Editing a nanobody against a Parahaliea protein-tyrosine-phosphatase

The starting design is a 116-residue nanobody, modelled with all three CDR loops against a protein-tyrosine-phosphatase from Parahaliea. Structures and binding outcomes here all come from prediction, not measurement.

Target sequence: MKLTELFGFRRPPDYSVLLVCRANLCRSPMAQLMLAEVLRRKGMQNACRVASAGTEVTVAGRLMDPRASRVLAAKGIPLSRVKSRGICAEDFRRHRMILGLDRRVTARLRDRAPDDLEGRVADLSQFGCTAPEIPDPYYGTEAGFVRVYDLLLPVMESLADQLRREIQV

Starting nanobody: EVQLQASGGGLVQAGGSLRLSCAASRSGFIIHERGWYRQAPGKQRELVASIRTSGKTKYPDSVKGRFAISRDNAENTVYLQMNSLKPEDTAVYYCNTISFFDRQFWGQGTQVTVSS

Structure prediction before any mutation:
């Protein structure tokens, strides 16, 4: 067996999903942690990298909104120290799928993507989302974050099912 | 699995037109791109046309302006309209579908023969 074949076999396919909202403080950190847990429950925690970013991040390095973390904890989703960051050009090369969590974010992603990589941008319609957008809960109450959780869950499950089929785990 | 069924090939005189269609089965895969490729005897398979979910299309110079890809999402079908056909367009034409994670699914080829 050649060394390149051995290295290729030991290095799994570069499956990586980036979840993107506006500020990377509420929706996309929730989606990231929810997808990571859905994948873990399917035995896929090492088969696909999950990350998040924002299109309009003014202050990087912030932890998610405490209301988001409380909702995730109440739903049994393990928390981690996801820190806010802005999307950059390298993200389009690094991530095979870049999912915009609302129509405006998706449009921004398609405008910013290199021409040969714009096909990596996905939107919620591709996952059968009954609400065409995940509303920004920032200016509301914790009930808004529960609503975001409820809207995101079927999308994360659908995405995980697609990833399982793609990876054949 | 995505099952692809291509049709519409045949014999046509130079300058004529043909329309190929490719119906895809429903599957659990999210599709980001669909395309048509061709392979002439002794040659490598080459892209003829592609269309992304965004609607963006791509054509090589050899067919640009003569061939057009389109889709009908309700019928899960893509089409290749081939106009001003030349003998050098003679090939087996294959449709494909590419999932978001670059899994490729190929249909059986359909022969296109352009007589001079």
């Amino acid at each position: 067996m050649k060394l390149t074949e051995l290295f290729g076999f030991r290095r799994p396919p570069d499956y990586s999903v980036l979840l993107v909202c506006r500020a990377n403080l509420c929706r996309s950190p929730m989606a990231q942690l929810m997808l990571a847990e859905v994948l873990r429950r399917k035995g896929m925690q090492n088969a696909c990298r999950v990350a998040s970013a924002g299109t309009e991040v003014t202050v990087a390095g912030r932890l998610m909104d405490p209301r988001a973390s409380r909702v995730l904890a109440a739903k049994g989703i393990p928390l981690s120290r996801v820190k806010s960051r802005g999307i950059c050009a390298e993200d389009f090369r690094r991530h095979r799928m870049i999912l915009g969590l609302d129509r405006r974010v998706t449009a921004r992603l398609r405008d910013r993507a290199p021409d040969d990589l714009e096909g990596r941008v996905a939107d919620l319609s591709q996952f059968g989302c009954t609400a065409p957008e995940i509303p920004d809960p920032y200016y509301g109450t914790e009930a808004g974050f529960v609503r975001v959780y409820d809207l995101l869950l079927p999308v994360m499950e659908s995405l995980a099912d697609q990833l399982r089929r793609e990876i054949q785990v | 699995e995505v099952q692809l069924q291509a049709s519409g090939g045949g014999l046509v005189q130079a300058g004529g037109s043909l329309r190929l269609s490719c119906a895809a089965s429903r599957s659990g895969f999210i599709i980001h791109e669909r395309g048509w490729y061709r392979q002439a005897p002794g040659k490598q398979r080459e892209l003829v046309a592609s269309i992304r979910t965004s609607g963006k299309t791509k054509y090589p110079d050899s067919v640009k302006g003569r061939f057009a890809i389109s889709r009908d999402n309700a019928e899960n079908t893509v089409y290749l309209q081939m106009n001003s056909l030349k003998p050098e367009d003679t090939a087996v034409y294959y449709c494909n579908t590419i999932s978001f994670f670059d899994r490729q699914f190929w249909g059986q080829g359909t022969q296109v023969t352009v007589s001079s």

Numbering is sequential along each chain. CDR1 lies against target Q126, F127 and Q162, while CDR2 pairs with the acidic D115 and E118. CDR3 sets binder F100 and F101 around target M97. Each round edits the parent sequence, the best design so far. Edited residues are always the binder's, and their contacts are the target's.

Round 1 makes I30V, S99T and F100Y. I30 rests against Q126, F127 and Q162, S99 hydrogen-bonds to E166, and F100 covers M97 and G119 through A122. Think of the set as a predicted upgrade to binding; it becomes the parent sequence. V30 keeps the old contacts, T99 adds packing against E166, and Y100 trades a backbone bond to R96 for hydrogen bonds to Q126 and the V121 backbone. The tyrosine hydroxyl plausibly helps, though no edit is isolated.

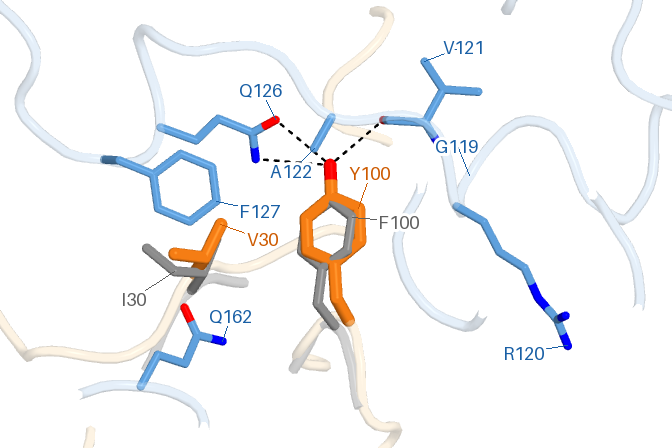
F100Y and I30V near target V121, Q126 and F127, with old side chains gray, new ones orange and target residues blue. These views use one predicted model apiece and draw its polar contacts as dashes; the description keeps to bonds found in a majority of the models.

Round 2 tries V30I in CDR1 with R52F and S54K in CDR2. V30 touches Q126, F127 and Q162, R52 forms a salt bridge with E118, and S54 hydrogen-bonds to E118 beside R110. With these included, the binder is predicted to fall far short of the parent sequence. No reliable pose emerges. Isoleucine fitted at the start, so CDR2 is the likelier cause, perhaps because lysine lands near the positive R110.

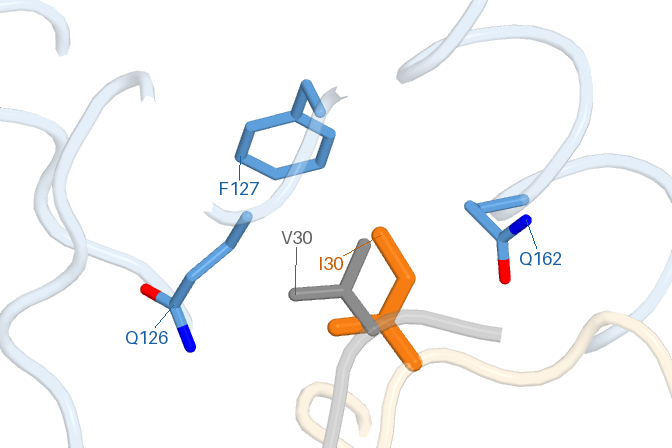
V30I beside target Q126, F127 and Q162.

Round 3 combines E33S, R52T and T53Y. E33 has no steady partner, R52 bonds to E118 and the D115 backbone, and T53 hydrogen-bonds to Q126. Predicted binding improves, and all three are carried forward. S33 stays free, T52 only grazes E118 and G119, Y53 leans on Q126, and binder H32 now packs against G119. The salt bridge appears dispensable, and the shorter residue may let the loops settle closer.

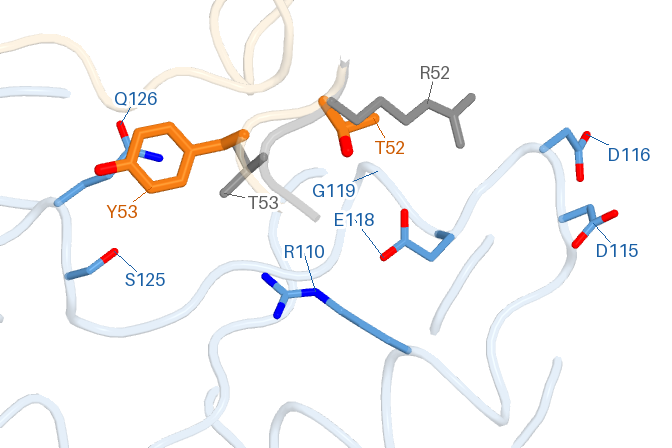
R52T and T53Y near target D115, E118, G119 and Q126.

Round 4 introduces F29L, S54E and Y100M. F29 lies along Q162, R165 and E166, S54 bonds to E118, and Y100 spans M97 and R120 through A122. These edits render the modelled binder less sticky and are dropped. L29 loses Q162, and M100 keeps only M97 and R120. E54 pairs with R110 but sits near the like-charged D123. Reduced coverage and repulsion probably outweigh the new salt bridge.

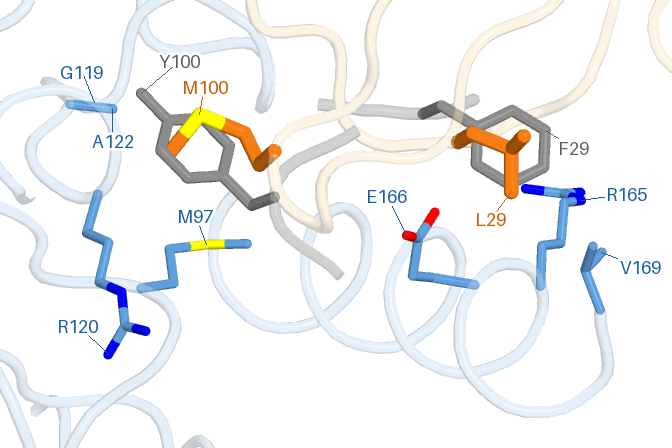
Y100M and F29L with target M97, R120, R165 and E166.

Round 5 makes I31L, S54N and F101Y. The I31 backbone bonds to Q126, S54 bonds to E118, and F101 nestles among Y15, R96, M97, L163 and E166. They leave a far weaker predicted binder, and the parent sequence stands. The model cannot place the variant confidently. A hydroxyl may suit the largely greasy pocket around F101 poorly, but the other edits could also be responsible.

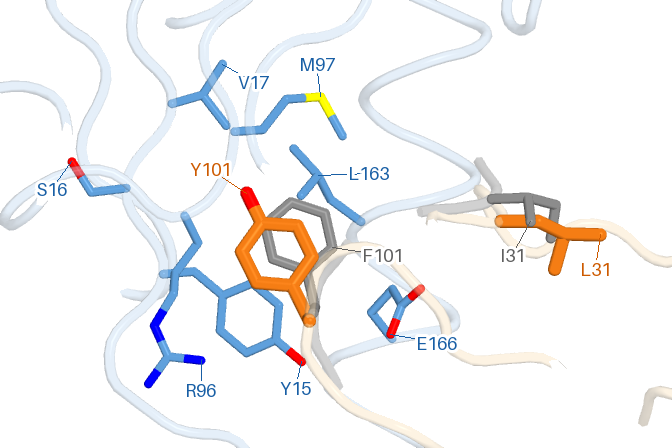
F101Y and I31L, shown with target Y15, R96, M97 and L163.

Round 6 tests V30W, T99I and D102A. V30 fits against M97, Q126, F127 and Q162, T99 hydrogen-bonds to E166, and D102 forms a salt bridge with R96. Think of this as a large predicted downgrade, which is discarded. With no dependable pose, the reasons are guesses: tryptophan may overfill the valine's space, and isoleucine lacks a hydroxyl for E166.

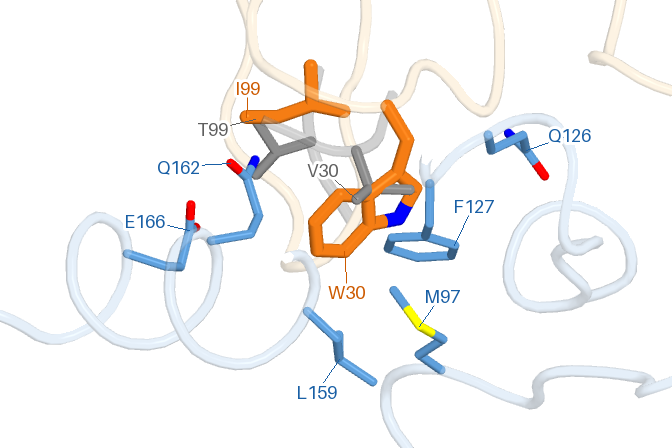
V30W and T99I near target F127, Q162 and E166.

Round 7 brings G28K, D102N and R103K. The G28 backbone bonds to R165, D102 pairs with R96, and R103 bonds to the R165 and E166 backbone. With these included, the binder is expected to track the parent sequence closely, and they are not kept. K28 and N102 only brush the target, while K103 still touches E166. Binder Y100 gains a bond to the G119 backbone and F101 reaches L159, possibly offsetting the lost bonds.

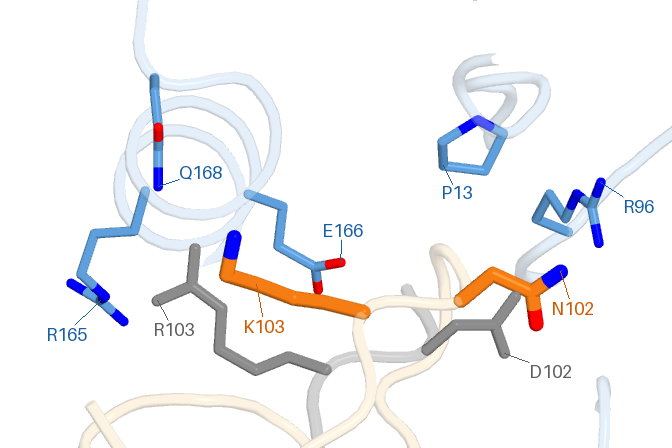
R103K and D102N beside target R96, R165 and E166.

Round 8 pairs F29Y with D102G. F29 covers Q162, R165 and E166, and D102 holds its salt bridge with R96. Computed binding improves, making this the parent sequence. Y29 keeps the same partners and G102 makes little contact. Binder Y100 gains a bond to the G119 backbone, and F101 reaches Q162. Glycine's flexibility may help the neighbouring rings seat, though Y29 could contribute too.

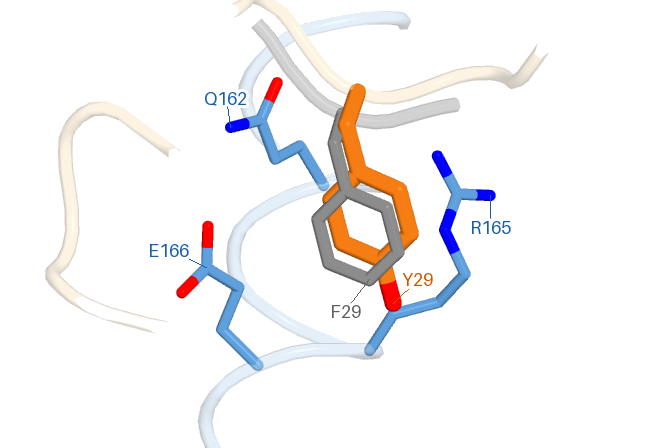
F29Y against target Q162, R165 and E166.

Round 9 tries K56S and F101L. K56 forms a salt bridge with D115, and F101 fills the pocket lined by Y15, V17, M97 and L163. The pair renders the binder far less sticky in the model and is set aside. The pose shifts, S56 bonds to E118 instead, and L101 loses V17, M97 and L163. Leucine probably underfills the pocket, while the lost charge pair may loosen CDR2.

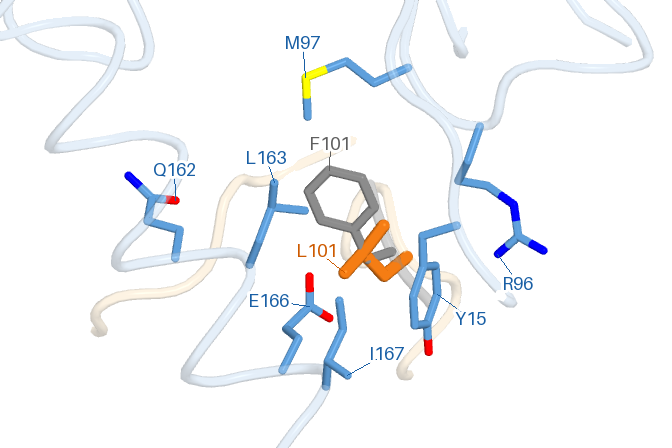
F101L among target Y15, M97, L163 and I167.

Round 10 makes T52R, Y53S and Y100F. T52 touches G119, Y53 bonds to S125, and Y100 bonds to Q126 and the G119 and V121 backbone. The result is a weaker predicted binder, so the parent sequence stays. R52 regains the E118 salt bridge and S53 bonds to Q126, but F100 packs without those hydrogen bonds. As in round 1, the hydroxyl at 100 seems useful.

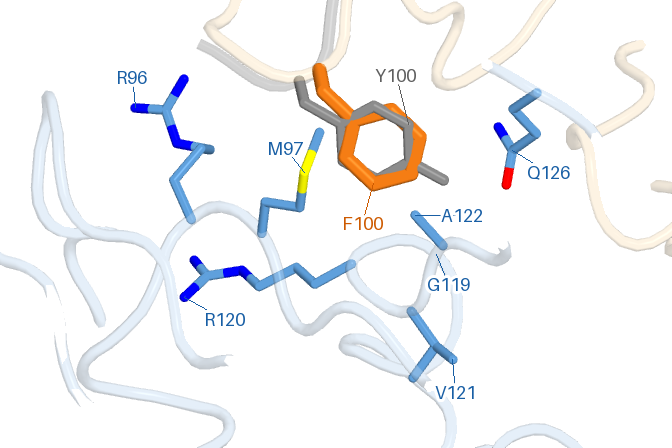
Y100F near target G119, V121 and Q126.

Round 11 combines I31E, Y53W and T99D. The I31 backbone bonds to Q126, Y53 meets S125 and Q126, and T99 bonds to E166. Think of the trio as a steep predicted downgrade; none is retained. No trustworthy pose results. Aspartate would put a negative charge beside E166, and tryptophan may be too bulky by S125.

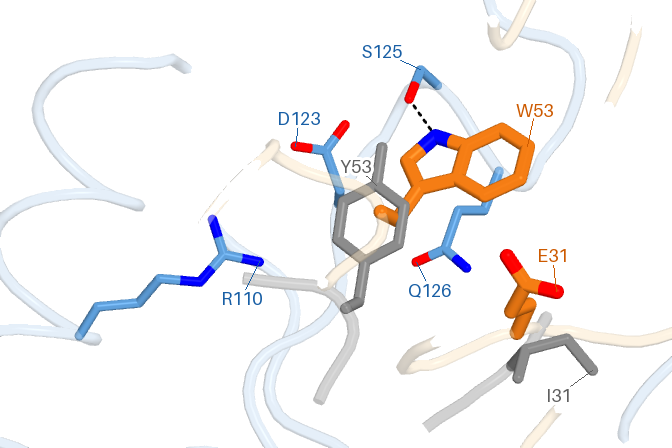
Y53W and I31E near target D123, S125 and Q126.

Round 12 changes CDR1 with I31R, H32L and S33R. I31 holds Q126 through its backbone, H32 touches G119, and S33 has no steady partner. With these included, the binder is predicted to underperform the parent sequence badly, and they are dropped. Its placement is uncertain. The long, charged arginines might distort the loop, but the contacts do not identify a cause.

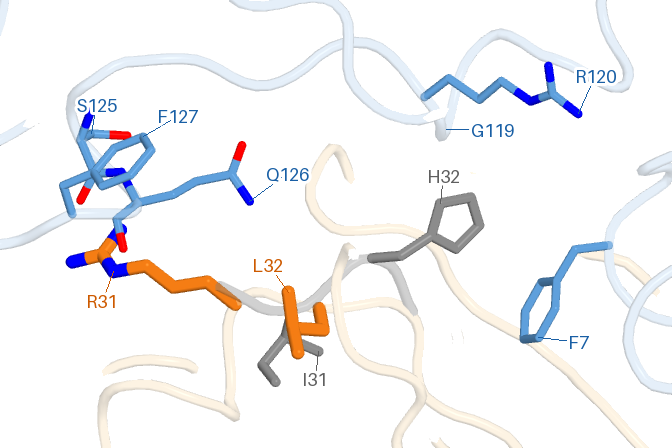
I31R and H32L laid onto the parent sequence's pose, near target F7, G119 and Q126.

Round 13 tests I31P, H32S and I98V. I31 and H32 meet Q126 and G119 as before, and I98 touches F7. Predicted binding remains comparable, and the parent sequence is unchanged. P31 preserves the backbone bond, S32 scarcely reaches G119, and V98 loses F7. New contacts from binder T52 and K56 to E118 may compensate.

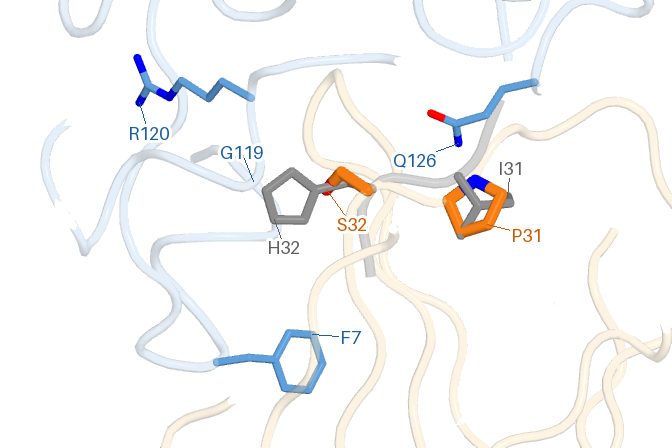
H32S and I31P with target F7, G119 and Q126.

Round 14 introduces I31F, R34M and T57A. I31 makes its backbone bond to Q126, while R34 and T57 have no steady contacts. The edits render the modelled binder stickier and enter the parent sequence. F31 keeps that bond, and M34 and A57 remain free. Binder Y53 gains D123 and K56 bonds to the D115 backbone, while V30 loses some packing. These contacts do not clearly explain the gain.

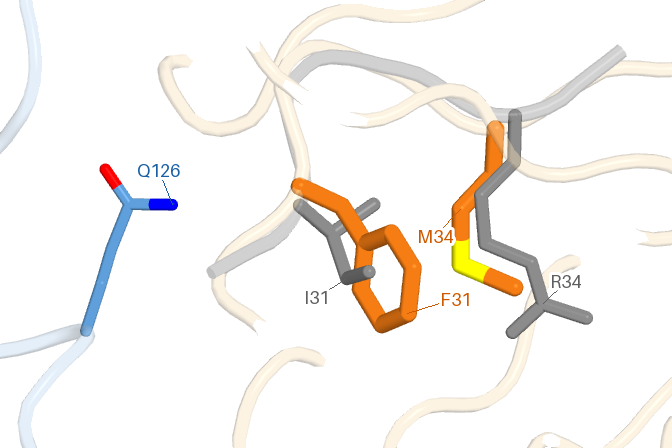
I31F and R34M, shown with target Q126.

Round 15 makes T99H and Y100H. T99 bonds to E166, and Y100 bonds to Q126 while covering M97, R120 and A122. The pair leaves a much weaker predicted binder and is not kept. H99 turns to Q162, H100 loses Q126, and binder Y29 loses Q162 and E166. Histidine probably crowds position 99 and cannot match tyrosine's reach at 100.

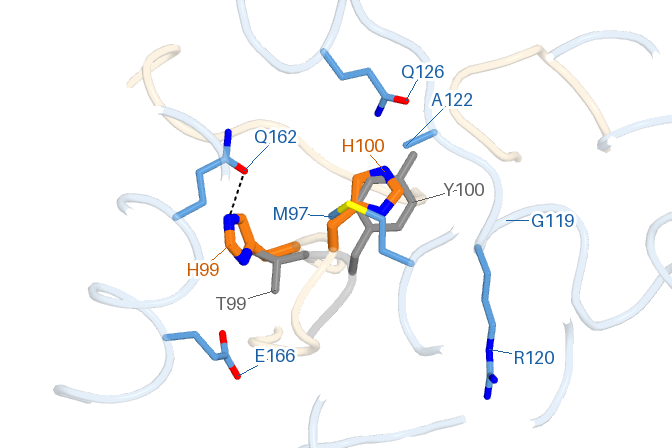
Y100H and T99H near target M97, Q126, Q162 and E166.

The best design is the round 14 sequence, which has a confidently modelled interface and is predicted to bind far better than the start. It carries F29Y, I30V, I31F, E33S, R34M, R52T, T53Y, T57A, S99T, F100Y and D102G.

Final nanobody: EVQLQASGGGLVQAGGSLRLSCAASRSGYVFHSMGWYRQAPGKQRELVASITYSGKAKYPDSVKGRFAISRDNAENTVYLQMNSLKPEDTAVYYCNTITYFGRQFWGQGTQVTVSS

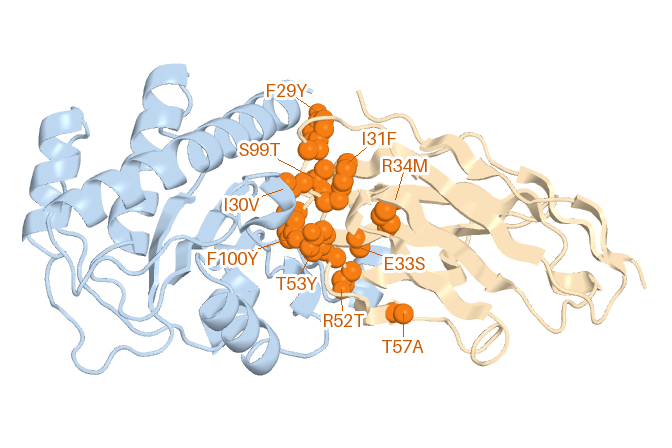
The whole final complex, with the target pale blue, the binder pale orange and side chains that differ from the start as orange spheres.

Because edits come in groups, the preferences at single positions are inferences. In CDR3, the predictions favor phenylalanine at 101 for the pocket of target Y15, V17, M97 and L163, tyrosine at 100 to cover M97 and bond to Q126, and a small hydroxyl side chain at 99 for E166. In CDR1 they favor an aromatic at 29 along target R165 and E166, a compact hydrophobic residue at 30 against F127, and a backbone bond from 31 to Q126. In CDR2 they favor threonine at 52, tyrosine at 53 by target S125, serine at 54 for E118 and lysine at 56 for D115.

The salt bridges from binder 52 and 102 appear expendable. The predictions argue against larger or charged residues at 54, bulk at 30, acidic or bulky residues at 99, charge at 31, and replacing either Y100 or F101.